Minibinder variants against a WbuC family cupin

The target was a cupin fold metalloprotein of the WbuC family, from Chromatiaceae.

Target sequence: MLAKTSALARQSPRGRIIQRLHKQDDAPLHRMVNVMQPGSYARPHRHSNPPKAEAFIVLSGAVRFVAFDDRGDILQCLDMRPGSATFGVDIEPGVWHTLIVLEPDTSLFEVKDGPYSPGSDKDFADWSPAEGTPESARFLDELIKQTDGMPSGPAR

Starting binder: GLTEEEYERIKEIAEEVVARMLNGEPPENDEFSVLIDDPELDEVVLRRKLEDGRELLVGIADNQKGEYVVVVLENLEKVESFVIPK

All structures and binding outcomes here came from computation, and none from experiment.

The first variant made the change Leu73Ile in the binder's fourth strand. The starting design, which served as the reference, had no reliable placement on the target, so Leu73 had no assignable contacts. The variant was predicted to bind more weakly. It could not be placed either, leaving the cost of this small change in shape unexplained.

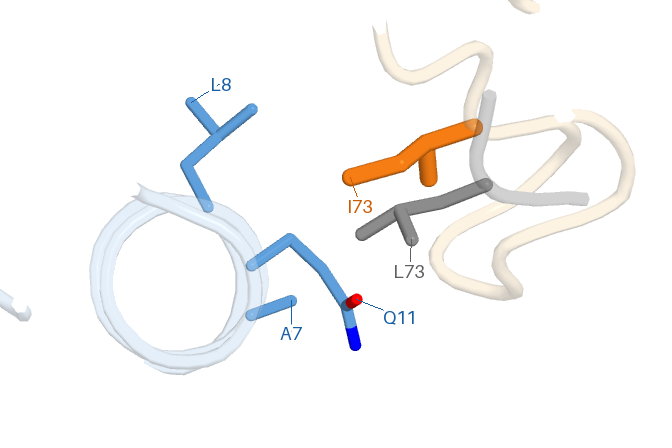
Leu73Ile, with the old side chain in gray, the new one in orange, and target Ala7, Leu8 and Gln11 in blue. Dashes in these pictures mark polar contacts in a single prediction; some don't hold up in repeat predictions, and the text doesn't count them.

Glu40Gln/Glu43Asp/Leu73Ile/Lys78Glu altered a loop and the second, fourth and fifth strands, all at positions with unknown partners. Predicted binding was weaker than for the start. No dependable pose emerged, and the effects of the changes could not be separated.

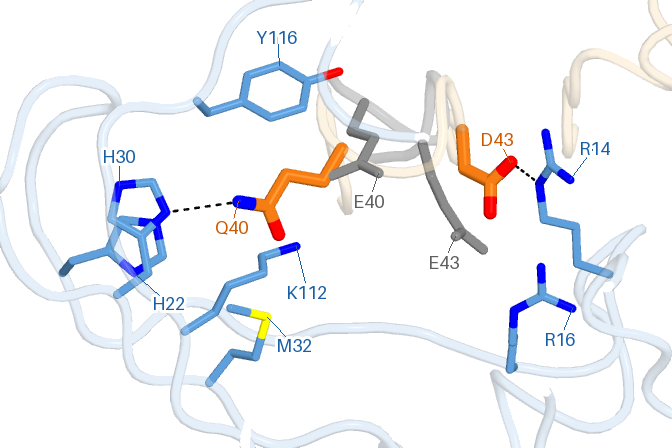
Glu40Gln and Glu43Asp, with target Arg14, Arg16, His22, His30, Met32, Lys112 and Tyr116.

Glu43Leu replaced a second-strand acid, which had no defined contacts, with a hydrophobic side chain. This variant was predicted to bind more weakly, and its position on the target stayed uncertain.

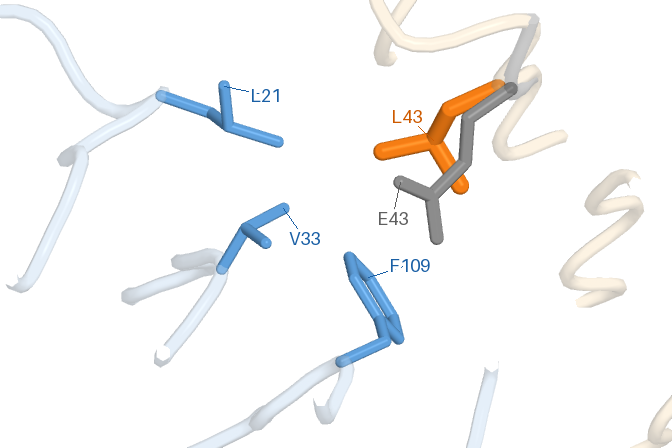
Glu43Leu, with the old binder laid onto the new pose beside target Leu21, Val33 and Phe109.

Asp38Lys/Glu43Gln/Asn63Leu/Gln64Ala removed acids from the first two strands and amides from a loop, none with an established partner. Weaker binding was predicted, with no trustworthy pose to explain it. The start remained the reference.

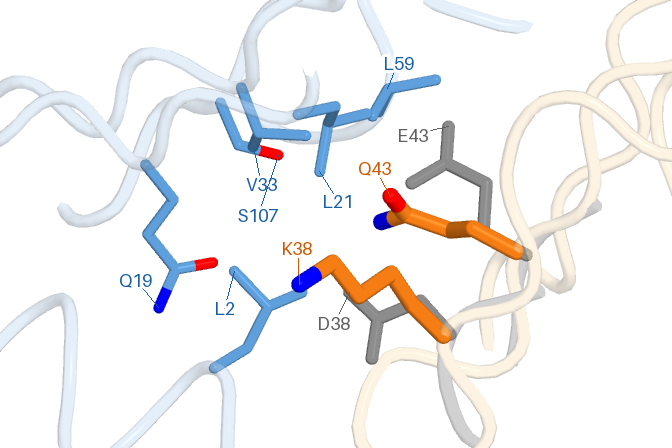
Glu43Gln and Asp38Lys, with the old binder laid onto the new pose beside target Leu2, Gln19, Leu21, Val33, Leu59 and Ser107.

Ile36Tyr put an aromatic ring on the first strand, where the isoleucine's contacts were undefined. The result was predicted to bind more weakly and still lacked a settled placement.

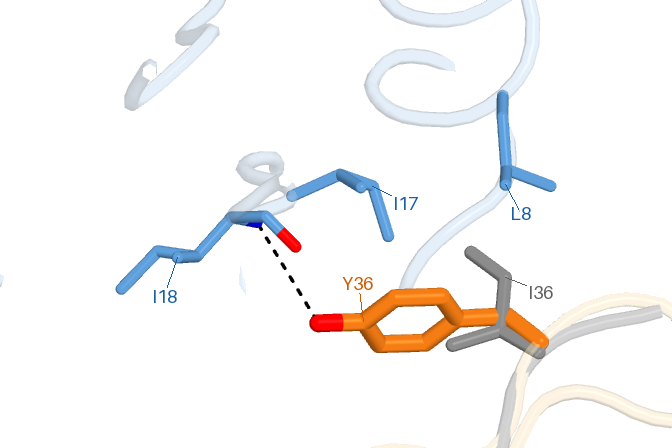
Ile36Tyr, with the old binder laid onto the new pose beside target Leu8, Ile17 and Ile18.

Gly59Leu added a side chain to the third strand, at a glycine with no assignable contacts. This variant was predicted to bind far more tightly and became the reference. The binder now had a well-defined pose, with Leu59 against target Gln11 and Ser12, where a helix ends. Leucine probably supplied packing surface that glycine lacked, and may also have steadied the strand.

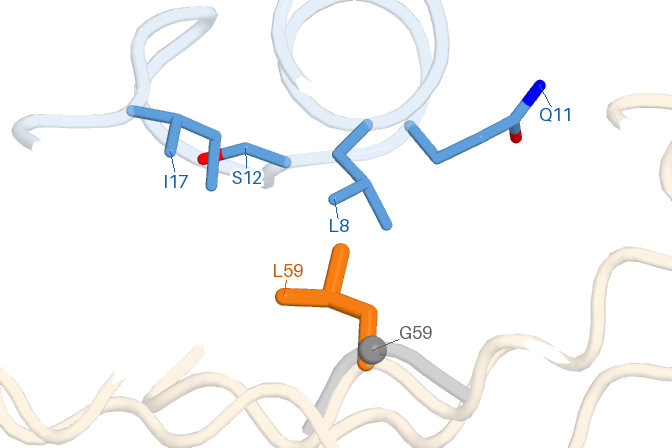
Gly59Leu, with target Leu8, Gln11, Ser12 and Ile17.

On that background came Glu43Thr/Val45Ala/Gln64Leu/Val69Ser. Binder Glu43 had grazed target Ser12, Arg16 and Ile17, while Val45 lay against Leu8, loop residue Gln64 against Arg14 and Glu131, and Val69 against Pro13. The combination was predicted to bind more tightly, and all four changes were carried forward. Ala45 and Leu64 kept their predecessors' partners, whereas Thr43 only brushed Ile17 and Ser69 only brushed Pro13. On the binder's first strand, Leu35 gained a backbone hydrogen bond to target Gln19, and Ile36 settled against Ile17 and Gln19. Binder Leu73 and Leu76 lost contact with target Leu8 and Ala3, respectively. Smaller side chains may have let the first strand sit closer, but no single change could be credited.

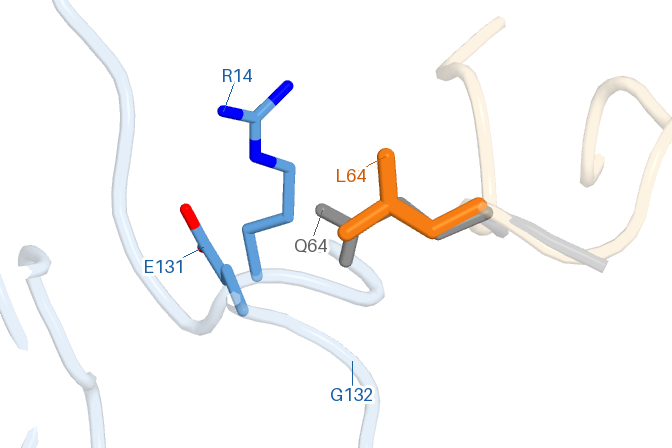
Gln64Leu, with target Arg14, Glu131 and Gly132.

Thr43Ile altered the second-strand threonine that lightly touched target Ile17. Predicted binding became far weaker, and the pose was no longer reliable. Length alone seemed an unlikely cause, since glutamate had fitted here earlier. The site may tolerate a polar group better than a bulky hydrophobic one.

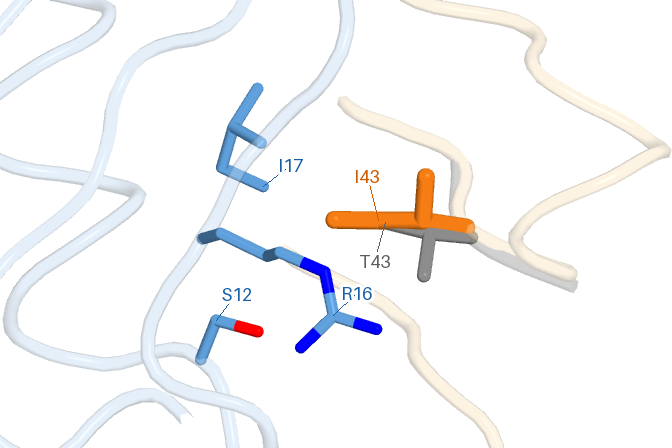
Thr43Ile, overlaid on the reference pose with target Ser12, Arg16 and Ile17.

Leu73Pro replaced a fourth-strand leucine resting on Ala7 and Gln11 of the target helix. The variant was predicted to bind far more weakly and could not be placed with confidence. Proline lacks a backbone amide hydrogen and fits strands poorly, so it probably disturbed the sheet as well as removing leucine's packing.

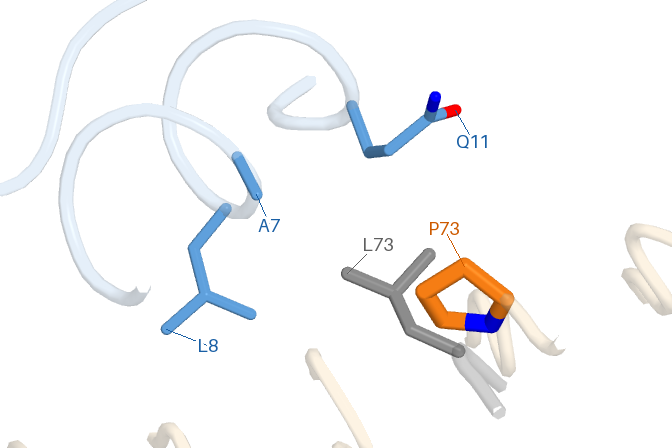
Leu73Pro, overlaid on the reference pose with target Ala7, Leu8 and Gln11.

Asp38Asn neutralized a first-strand residue in marginal contact with target Ile18. Much weaker binding was predicted, and the defined pose disappeared. The two side chains are similar in shape, which suggested a role for the charge, though that faint contact did not explain so large an effect.

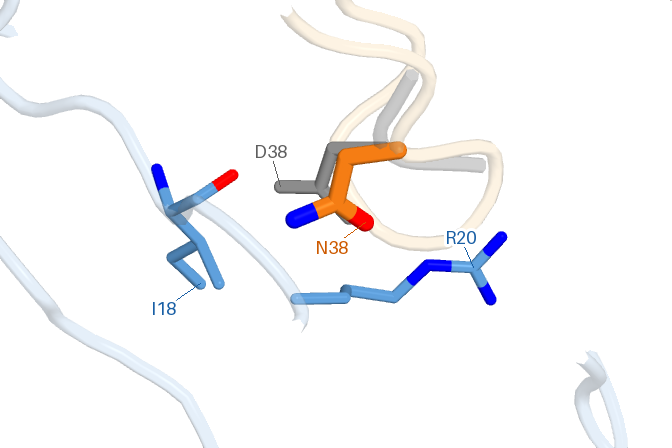
Asp38Asn, overlaid on the reference pose with target Ile18 and Arg20.

Arg47Glu reversed a second-strand charge that sat close to the likewise positive target Lys4. Predicted to bind more tightly, this variant became the reference. Glu47 formed a salt bridge with Lys4, while binder Glu55 lost its bridge to the same lysine. Because the bridge merely changed hands, relief of repulsion was probably much of the benefit.

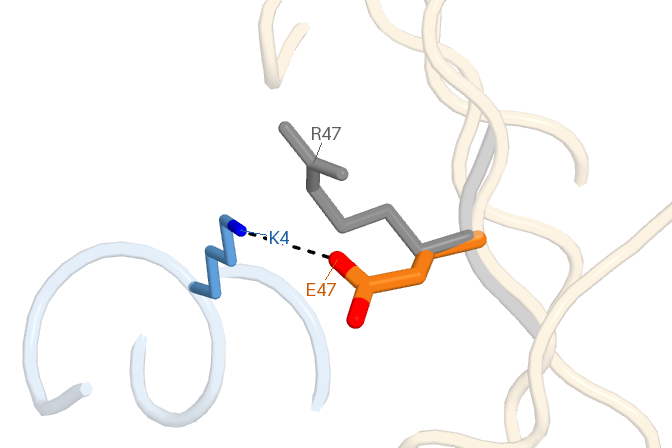
Arg47Glu, with target Lys4.

Ile36Phe/Pro39Met/Ala45Phe/Ala61Trp enlarged four binder residues. Ile36 had touched target Ile17 and Gln19, Pro39 had met Arg20 and Tyr116, and Ala45 and Ala61 had rested on Leu8 and Pro13, respectively. The variant was predicted to bind far more weakly, with no dependable pose. Crowding at already close contacts was a plausible cause, although the responsible change could not be identified.

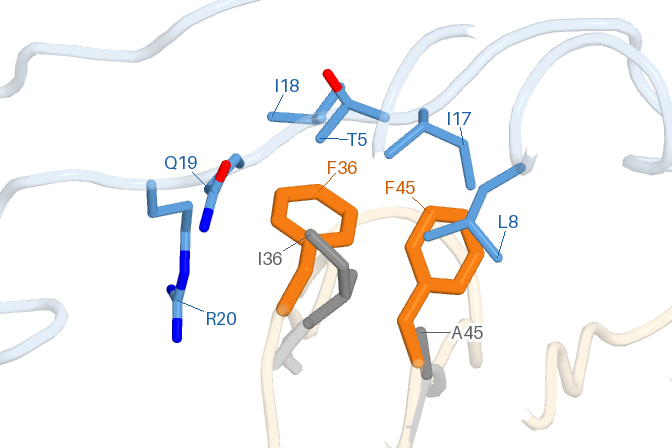
Ile36Phe and Ala45Phe, overlaid on the reference pose with target Thr5, Leu8, Ile17, Ile18, Gln19 and Arg20.

Leu41Phe/Leu64Val/Leu76Phe/Lys78Arg involved three loop leucines and a fifth-strand lysine. Binder Leu41 had made a backbone hydrogen bond to target Arg14 and nestled against Arg14, Arg16 and Ile18. Leu64 had contacted target Arg14, Glu131 and Gly132, Leu76 had reached Lys4 and Ala7, and Lys78 had lain along Gln11. Together the changes weakened predicted binding. Phe41 lost the hydrogen bond and Arg16, Val64 only grazed Arg14, Phe76 kept just Lys4, and Arg78 stayed on Gln11. Binder Ser69 also left target Pro13. The leucines' shapes may have fitted better, outweighing a restored salt bridge from binder Glu55 to Lys4 and a new backbone hydrogen bond from binder Asp62 to Arg14.

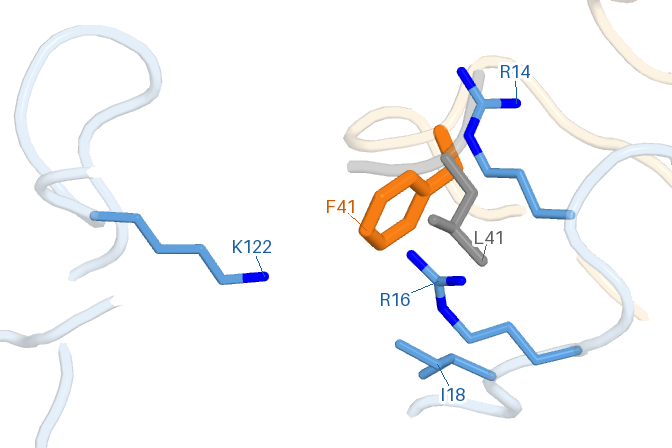
Leu41Phe, with target Arg14, Arg16, Ile18 and Lys122.

Glu40Tyr replaced a loop glutamate that leaned on target Tyr116 and formed a salt bridge with Lys122, but also lay near the negative Asp121. Predicted binding was essentially unchanged, so the reference was kept. Tyr40 lay against target Ile18, Met32 and Tyr116 and hydrogen-bonded to His22. Binder Asp38 gained a hydrogen bond to the Ile18 backbone, and Leu41 reached target Ile17. These gains apparently balanced the loss of the salt bridge, of binder Asp37's backbone hydrogen bond to Arg20, and of Leu76's contact with target Ala7.

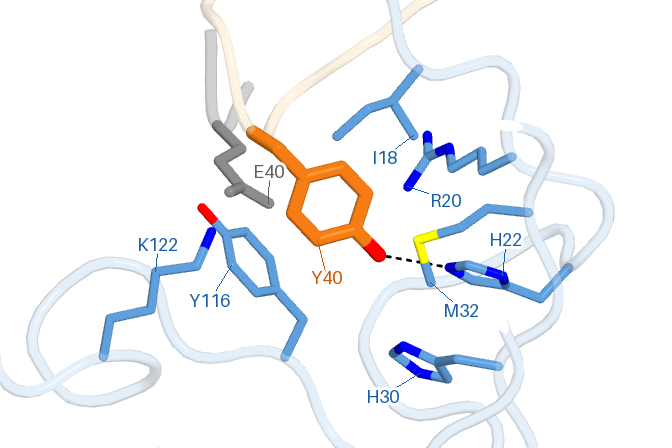
Glu40Tyr, with target Ile18, Arg20, His22, His30, Met32, Tyr116 and Lys122.

Asp38Leu replaced the first-strand aspartate, which in this reference packed against target Ile18. The variant was predicted to bind more weakly. Leu38 touched both Ile18 and Arg20, but binder Ile36 lost target Ile17 and Gln19, and Asp37 lost its backbone hydrogen bond to Arg20. Extra local packing seemed to come at the expense of the strand's seating, which the aspartate may support, as the asparagine result also suggested.

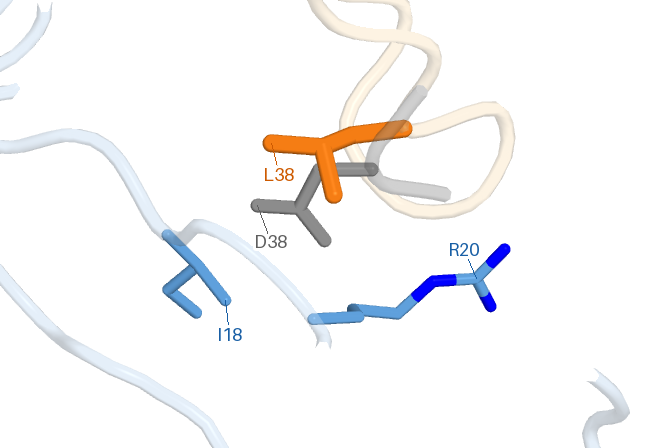
Asp38Leu, with target Ile18 and Arg20.

The best design overall carried Glu43Thr/Val45Ala/Arg47Glu/Gly59Leu/Gln64Leu/Val69Ser. It had a confidently modelled interface and was predicted to bind far more tightly than the start.

Final binder: GLTEEEYERIKEIAEEVVARMLNGEPPENDEFSVLIDDPELDTVALERKLEDGRELLVLIADNLKGEYSVVVLENLEKVESFVIPK

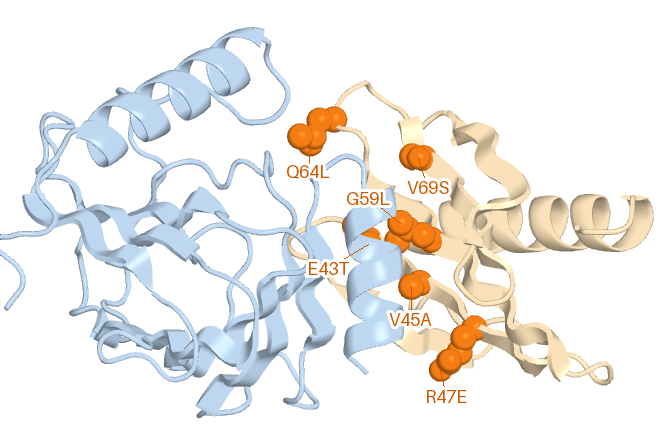
The final complex, with the target in pale blue, the binder in pale orange, and side chains that differ from the start as orange spheres.

Against this target, the predictions favored aliphatic packing along the helix from Lys4 to Gln11. The clearest case was binder Leu59, against target Leu8, Gln11 and Ser12, accompanied by binder Leu57, Leu73 and Leu76. An acid at binder position 47 suited target Lys4. Small residues at binder positions 45, 61 and 69 met target Leu8 and Pro13, and leucines at 41 and 64 met target Arg14, although these positions were only varied in groups.

The predictions also favored keeping binder Ile36 through Pro39 seated along target Ile17 through Arg20, with aspartate at 38. Binder position 40 accepted either glutamate or tyrosine. They argued against glycine at 59, arginine at 47, leucine or isoleucine at 43, proline or isoleucine at 73, loss of the acid at 38, and adding several bulky side chains where the surfaces already met.